# Side-chain changes in a nanobody against a Pseudomonas DUF1652 protein

A loop leucine stood out on the target, a DUF1652 domain-containing protein from an unclassified Pseudomonas: all three complementarity-determining regions (CDRs) of the starting nanobody touched it. All structures and binding outcomes described here were predicted by computer, not measured.

Target sequence: MFLSALELRNIIESSFLPKRCQCSLSPDLKMTVKVFAEDGTDTLDLLRTDIDAQHLNSCREIHELIAGLRSDLYHHHGENEHHEVLGKAL

Starting nanobody: QVQLQESGGGLVQAGGSLRLSCAASGITISNNVLAWYRQTPGKQRERIAIIFQSGRTRYVDSVKGRFTISRDDAKNTMYLQMNSLIPEDTAVYYCNLYTVKGDYDEAFWGRGTQVTVSS

Backbone model:
């Protein structure tokens, strides 16, 4: 891996502030990202499992992962943010 | 001894409906995230529906509008209502529970139930 497990988790978790984010890494280098609701509950707004951390070999790949996670998060809340997907994007 | 037990699978004609159930024992489903996955022969297992603790749901496009995931926390059971079935829905369907509380993540899986949609 490009970064240590602790470094990777810290970067991903901090990228979602002020939302609480919990990133875990299994011994087989599969990563799970949980993003919680901002109301102090353990309700999730995002759950992505089975992320292959072994292939995060650059800052660019980590940034692209974070961007994808953010897209999933906001697609879940505001499907109209990606208006191209709705067929009337123009 | 966490167990998830699927039921309700079987053979159905295209255009028909099935309701899958997943009963949990050894763990309560309340405050946990639940999902349905399916696996077709020769392909990787895919998550097709997820229901969060809030009751909020998300579906893959191929089942949106036809399938409905629901949960009954009092009965410790989750459901998948499958309407307007097509042969491409033929797969083994797995229920999944993901723990959200505590210091560690655990995912629990059922053994799967076969759904076969004849044309």
């Amino acid at each position: 891996m490009f970064l240590s497990a602790l470094e990777l988790r810290n970067i991903i978790e901090s990228s979602f502030l002020p939302k609480r984010c919990q990133c875990s890494l299994s011994p087989d280098l599969k990563m799970t990202v949980k993003v919680f609701a901002e109301d102090g509950t353990d309700t999730l707004d995002l759950l992505r499992t089975d992320i292959d951390a072994q292939h995060l070999n650059s800052c660019r790949e980590i940034h692209e992962l974070i961007a994808g996670l953010r897209s999933d998060l906001y697609h879940h809340h505001g499907e109209n943010e990606h208006h191209e997907v709705l067929g009337k994007a123009l | 001894q966490v167990q998830l037990q699927e039921s309700g699978g079987g053979l159905v004609q295209a255009g028909g409906s099935l309701r899958l159930s997943c009963a949990a024992s050894g763990i309560t489903i309340s405050n946990n995230v639940l999902a349905w996955y399916r696996q077709t022969p020769g392909k990787q297992r895919e998550r097709i529906a997820i229901i969060f603790q809030s009751g909020r749901t998300r579906y893959v496009d191929s089942v949106k509008g036809r399938f409905t995931i629901s949960r009954d926390d009092a009965k410790n059971t989750m459901y998948l209502q499958m309407n307007s079935l097509i042969p491409e829905d033929t797969a083994v369907y797995y229920c999944n529970l993901y723990t959200v509380k505590g210091d560690y993540d655990e995912a629990f899986w059922g053994r799967g139930t076969q759904v076969t949609v004849s044309s």

That leucine was target Leu44. Numbering is sequential along each chain and follows no antibody scheme. Every change was made to the template, the best nanobody so far.

## 1. Positions 33, 53, 57 and 98

The first variant changed Val33 to Ile, Gln53 to Leu, Thr57 to Asp and Tyr98 to Pro. Val33 had touched target Leu44 and Leu47, Gln53 the target's Asp42–Leu44 loop, and Tyr98 target Thr32, Lys34, Leu47 and Thr49; Thr57 had no consistent partner. The modelled interface deteriorated sharply, and the nanobody could not be placed reliably. Proline may have distorted the base of CDR3, but no change was isolated.

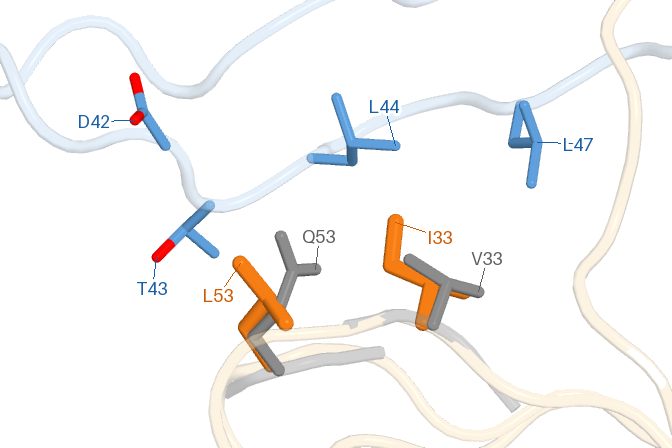
Gln53 to Leu and Val33 to Ile (old side chains gray, new orange), overlaid on the template's pose beside target Asp42, Thr43, Leu44 and Leu47 (blue). The close-ups each come from a single predicted structure, whose polar contacts are dashed; the text follows the consensus of the predictions, so the two can differ.

## 2. Position 53

Gln53 to Ser shortened a CDR2 residue that touched target Thr43 and hydrogen-bonded to the backbone of target Asp42 and Leu44. This alone was predicted to diminish binding greatly. No dependable binding mode remained, probably because serine could not reach that backbone.

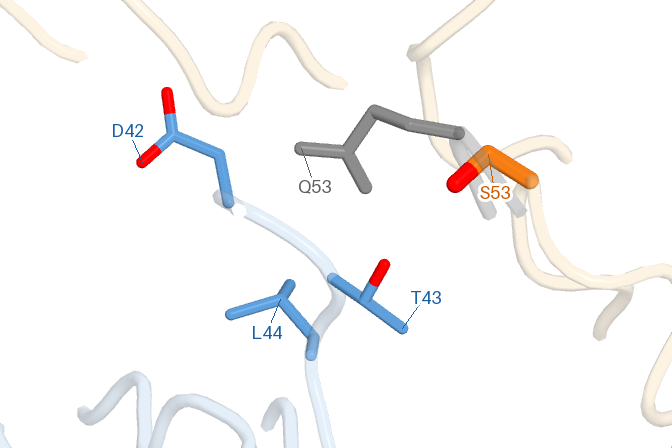
Gln53 to Ser beside target Asp42, Thr43 and Leu44.

## 3. Positions 58 and 102

Arg58 to Leu in CDR2 accompanied Gly102 to Tyr in CDR3. The arginine had rested against target His76, while the glycine grazed target Gln22. Predicted binding held roughly steady, so the template stayed. In a shifted pose, Leu58 met target Asp72 and His75, binder Arg56 bonded to the backbone of target Asp72 and Leu73, and Tyr102 found no lasting partner.

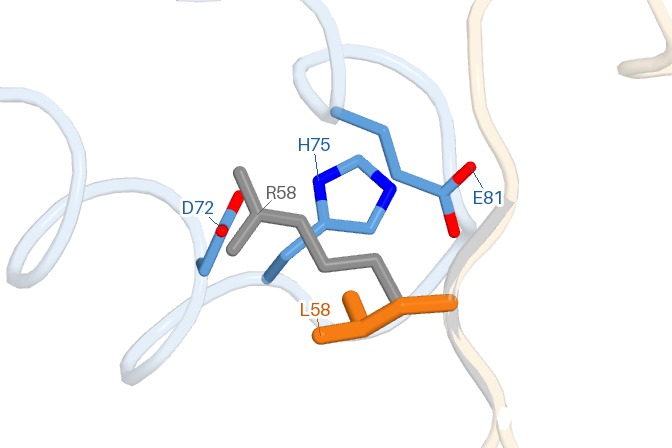
Arg58 to Leu near target Asp72, His75 and Glu81, with the old binder overlaid on the new pose.

## 4. Positions 52, 56, 58 and 98

This variant combined Phe52 to Leu, Arg56 to Lys, Arg58 to Lys and Tyr98 to Leu. The first three had touched target His76, with Phe52 also on target Leu44 and Arg56 salt-bridged to target Asp45; Tyr98 lay across the target's strands. Predicted binding diminished steeply, and no credible pose emerged. Losing two aromatic rings could explain this, as could replacing the arginines.

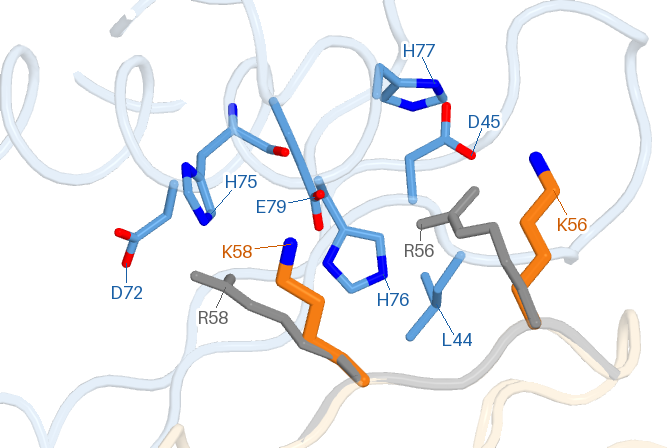
Arg58 to Lys and Arg56 to Lys, overlaid on the template's pose near target Asp45, Asp72 and His76.

## 5. Position 54

Ser54 to Asn altered a CDR2 residue that only brushed target Thr43. The modelled interface improved, and this variant became the template. The pose adjusted and Asn54 settled against that threonine, suggesting that the longer side chain closed a gap.

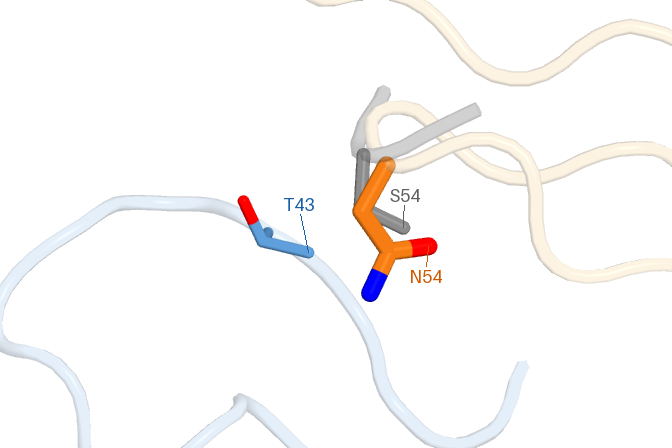
Ser54 to Asn beside target Thr43.

## 6. Position 52

Phe52 to Val replaced a CDR2 ring that now lay against target Leu44 and Leu46. The change was predicted to diminish binding. The nanobody shifted, its Val52 and Arg58 meeting target Leu90 and the arginine leaving target His76. Valine was probably too small to span the leucine pair.

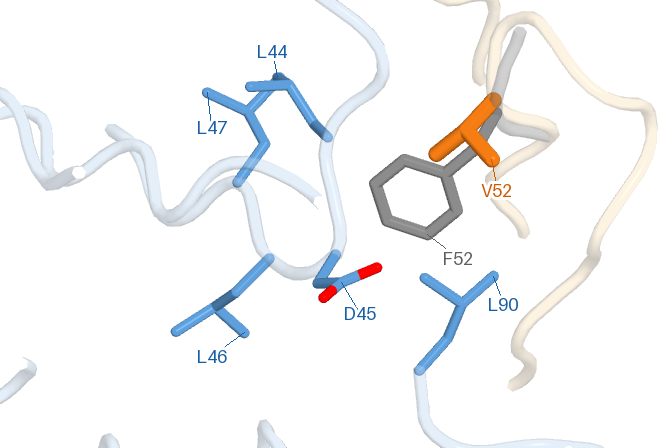
Phe52 to Val with target Leu44, Leu46 and Leu90.

## 7. Positions 98 and 99

In CDR3, Tyr98 to Phe was paired with Thr99 to Arg. The tyrosine had touched target Leu47 and Thr49, while Thr99 lacked a regular contact. The pair was predicted to boost binding and was carried forward. In the new pose, Phe98 also reached target Thr32 and Lys34, and binder Asp105 gained hydrogen bonds to target Ser24 and Thr32. Removing the hydroxyl may have reseated the ring, although Arg99, despite having no steady partner, could have contributed.

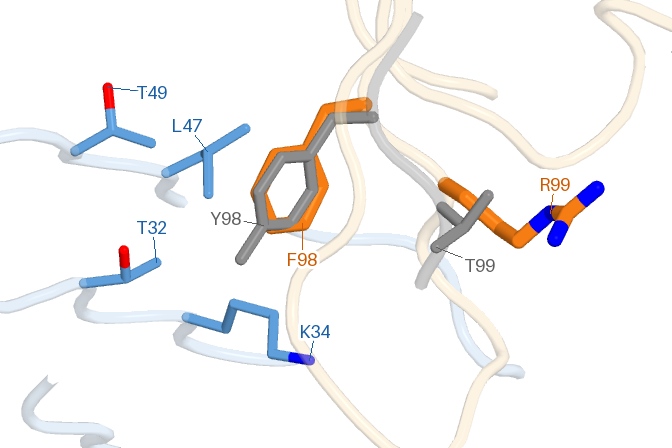
Tyr98 to Phe and Thr99 to Arg with target Thr32, Lys34, Leu47 and Thr49.

## 8. Position 52

Phe52 to Leu was tried alone, where the ring covered target Leu44, Asp45 and Leu46. The modelled interface deteriorated. Leu52 kept only the aspartate contact, and binder Lys101 slipped off target Asp42. Hydrophobicity without the ring's breadth was apparently insufficient.

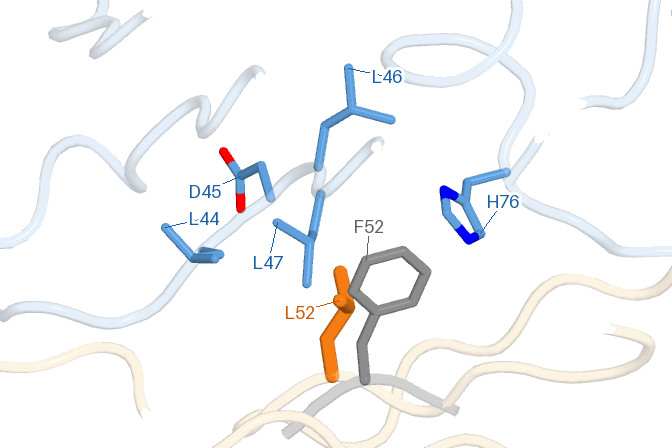
Phe52 to Leu with target Leu44, Asp45 and Leu46.

## 9. Positions 52 and 105

Phe52 to Leu, over the same patch, was combined with Asp105 to Gly. This CDR3 aspartate had bonded to target Ser24 and Thr32 and formed a salt bridge with target Lys34. The modelled interface deteriorated severely, leaving no reliable pose. The loss exceeded that from Leu52 alone, suggesting that the aspartate supplied another anchor.

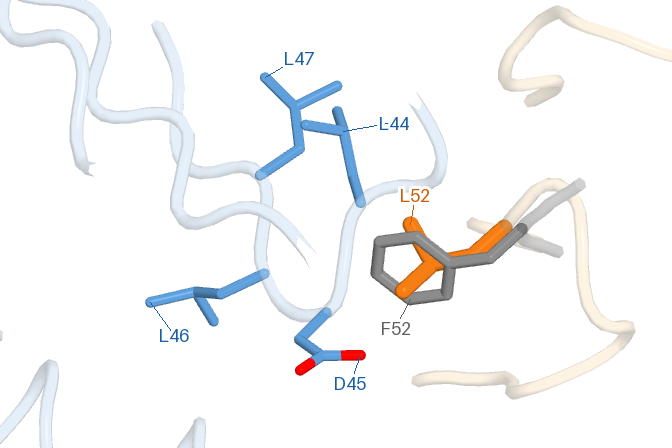
Phe52 to Leu beside target Leu44 through Leu47.

## 10. Positions 33, 50, 54 and 105

The changes were Val33 to Ala, Ile50 to Leu, Asn54 to Arg and Asp105 to Asn. Val33 and Ile50 had shared target Leu47, Asn54 touched target Thr43, and Asp105 paired with target Lys34. Together they were predicted to diminish binding greatly. Ala33 and Leu50 scarcely reached the target, and Asn105 kept its hydrogen bonds but lost the salt bridge. These losses seemingly outweighed a new bridge from Arg54 to target Asp39.

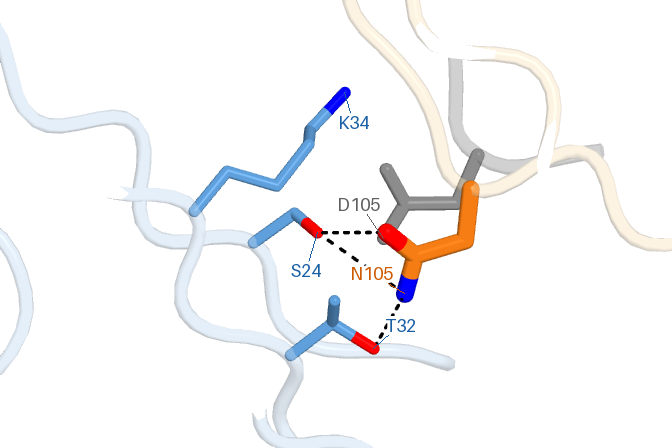
Asp105 to Asn with target Ser24, Thr32 and Lys34.

## 11. Position 102

Gly102 to Ser added a side chain at a position without a persistent contact. The modelled interface was essentially as good as before, and the template was retained. Ser102 merely skimmed target Lys34, while binder Arg58 lost a bond to the backbone of target Asp72 at little apparent cost.

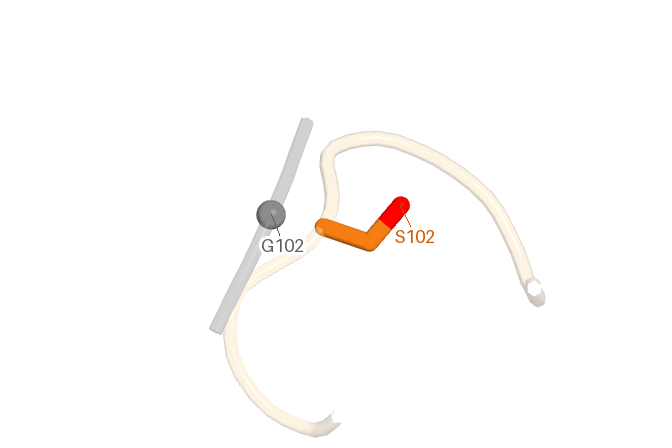
Gly102 to Ser, with no target residue close enough to draw.

## 12. Positions 29, 101, 102 and 107

Ile29 to Leu in CDR1 joined Lys101 to Gly, Gly102 to Ser and Ala107 to Glu in CDR3. Only Lys101 had a regular partner, target Asp42. The modelled interface improved, and all four changes entered the template. Of the new residues, only Glu107 even grazed the target, at Thr49. Binder Val100 gained target Phe36, and Asp105 left target Ser24 and Thr32 to lie against Lys34. CDR3 may have settled more favorably, but direct contacts did not explain the gain.

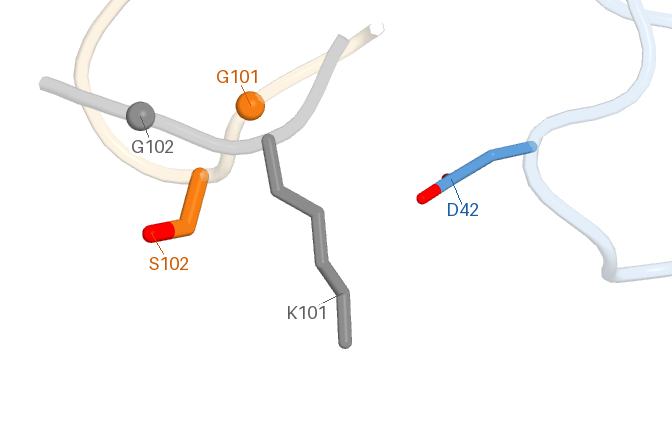
Lys101 to Gly and Gly102 to Ser near target Asp42.

## 13. Positions 50, 52, 54 and 100

This variant carried Ile50 to Pro, Phe52 to Trp, Asn54 to Gln and Val100 to Thr. The CDR2 residues had lined target Thr43 through Leu47, and Val100 touched target Phe36, Asp42 and Leu44. Predicted binding diminished drastically, with no trustworthy placement. A strand disrupted by proline, an oversized ring or a hydroxyl in a nonpolar contact could each have been responsible.

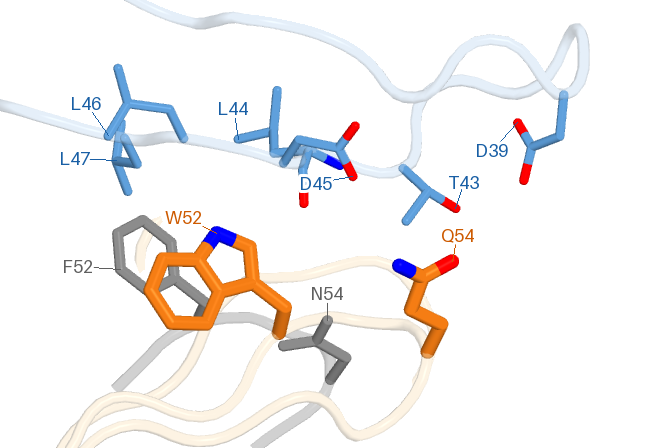
Phe52 to Trp and Asn54 to Gln near target Asp39 and Thr43 through Leu47.

## 14. Positions 58 and 99

Arg58 to Asn came with the reversion Arg99 to Thr. Arg58 had bonded to the backbone of target Asp72, whereas Arg99 had no stable contact. The modelled interface deteriorated. Asn58 bonded to target His76, but binder Arg56 lost its hydrogen bond to target Leu44 and salt bridge to target Asp45. That loss was a plausible cause, though either change could have prompted it.

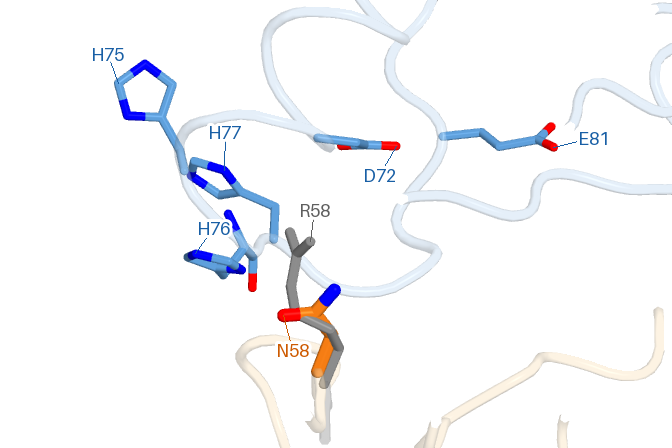
Arg58 to Asn near target Asp72, His75 and His76.

## 15. Position 105

Asp105 to Glu lengthened the acid paired with target Lys34. This was predicted to diminish binding. Glu105 kept the salt bridge and reached target Ser24 and Thr32, but binder Val100 lost target Phe36. The extra methylene probably displaced CDR3.

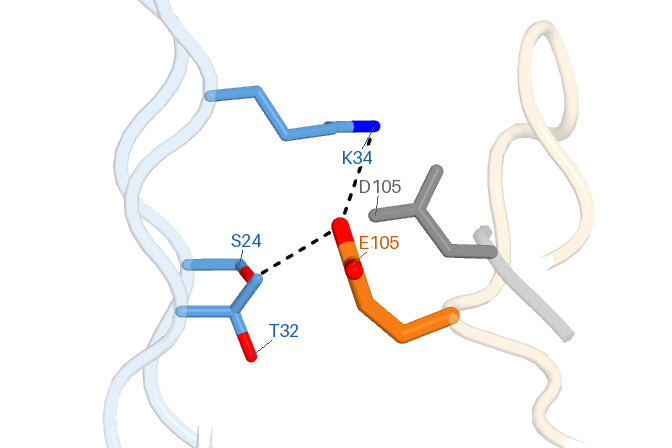
Asp105 to Glu with target Ser24, Thr32 and Lys34.

## 16. Positions 29, 54, 98 and 107

Leu29 to Ile, Asn54 to Gly, Phe98 to Tyr and Glu107 to Arg were made together. Leu29 had no steady partner, Asn54 touched target Thr43, Phe98 covered the target's strands, and Glu107 brushed target Thr49. The modelled interface deteriorated greatly. Tyr98 kept the ring's contacts, Arg107 paired with target Asp50, and CDR3 gained backbone hydrogen bonds to target Lys34. However, Gly54 nearly lost its contact, Val100 left target Phe36 and the Asp105 salt bridge broke, which likely mattered more.

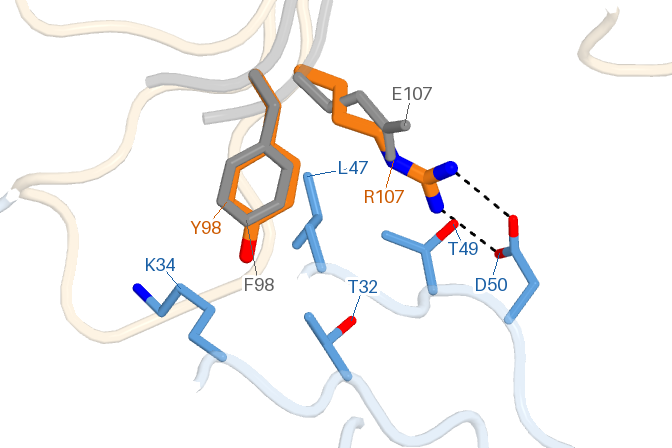
Phe98 to Tyr and Glu107 to Arg with target Lys34, Leu47, Thr49 and Asp50.

## 17. Position 58

Arg58 to Gln replaced the residue bonded to the backbone of target Asp72. Predicted binding hardly moved, and the template stood. Gln58 made only glancing contact there, suggesting that the bond was dispensable.

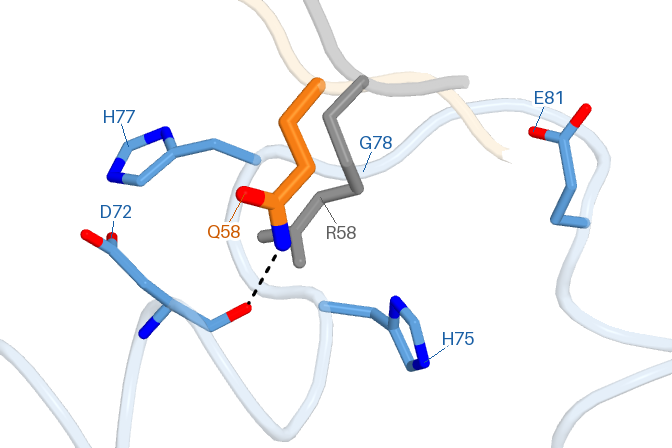
Arg58 to Gln near target Asp72, His75 and Glu81.

## 18. Position 100

Val100 to Ile enlarged the CDR3 residue lying against target Phe36, Asp42 and Leu44. The modelled interface fared about the same, so valine was kept. Ile100 touched only the latter two, and its added bulk may have offset the lost contact.

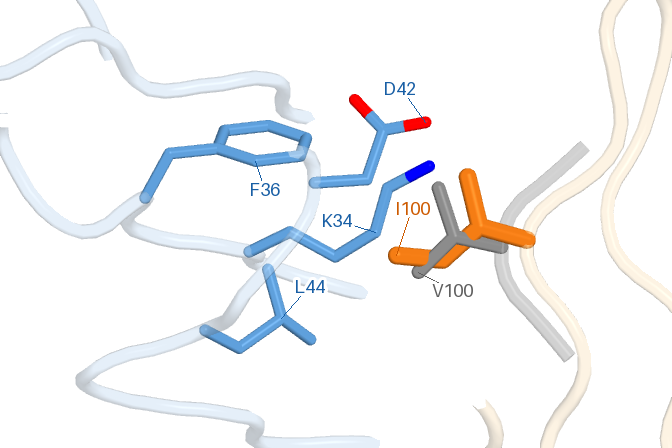
Val100 to Ile with target Lys34, Phe36, Asp42 and Leu44.

## 19. Positions 55, 56, 58 and 105

Gly55 to Val, Arg56 to His, Arg58 to Glu and Asp105 to Met were combined. Gly55 had no consistent contact, Arg56 held target Leu44 and Asp45, Arg58 target Asp72, and Asp105 target Lys34. The set was predicted to diminish binding severely, and the pose became uncertain. Removing two salt bridges and placing glutamate near an acidic surface were plausible, unseparated causes.

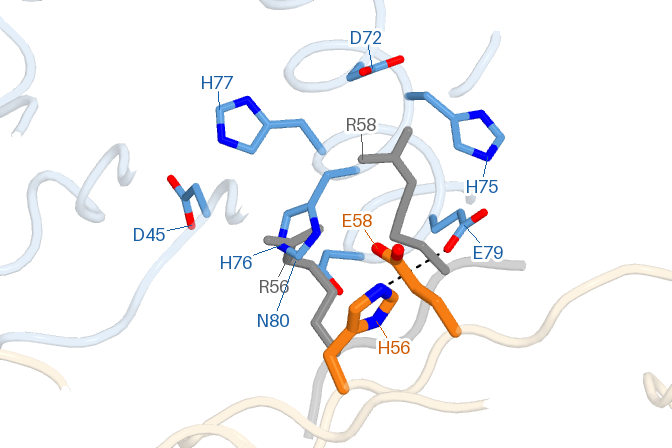
Arg58 to Glu and Arg56 to His near target Asp45, Asp72, His76 and Glu79.

## The final design and what the target wants

Variant 12 was the best overall, with a modelled interface greatly improved from the start. It carried Leu29, Asn54, Phe98, Arg99, Gly101, Ser102 and Glu107.

Final nanobody: QVQLQESGGGLVQAGGSLRLSCAASGITLSNNVLAWYRQTPGKQRERIAIIFQNGRTRYVDSVKGRFTISRDDAKNTMYLQMNSLIPEDTAVYYCNLFRVGSDYDEEFWGRGTQVTVSS

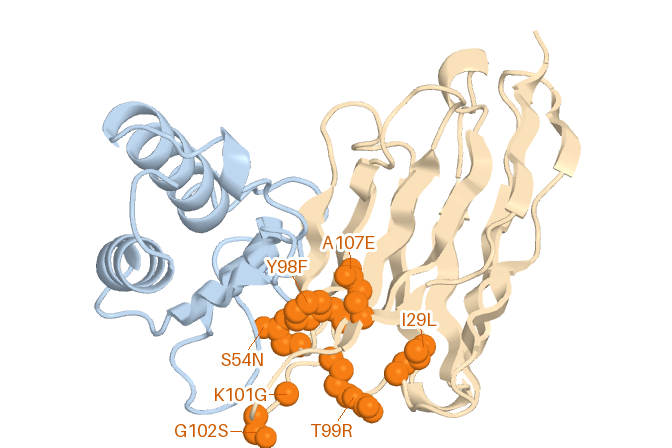
The final complex, with the target pale blue, the binder pale orange and side chains differing from the start as orange spheres.

The predictions favored hydrophobic cover for target Phe36, Leu44, Leu46 and Leu47, supplied by binder rings at Phe52 and Phe98 and aliphatic side chains at Val33, Ile50 and position 100, where valine and isoleucine both served. Around this core they favored polar groups of suitable reach: Gln53 on the target's loop backbone, Asn54 against target Thr43, Arg56 opposite target Asp45 and Asp105 opposite target Lys34. Framework Arg47 and Lys64, never varied, engaged the target's Leu47 backbone and Glu79, respectively.

Single changes supported the preferences at binder positions 52, 53, 54 and 105, whereas those at 33, 50, 56 and 98 rested on contacts and combined changes. Positions 58 and 102 tolerated some substitution. The predictions argued against shrinking Phe52, shortening Gln53, and lengthening or removing the acid at 105.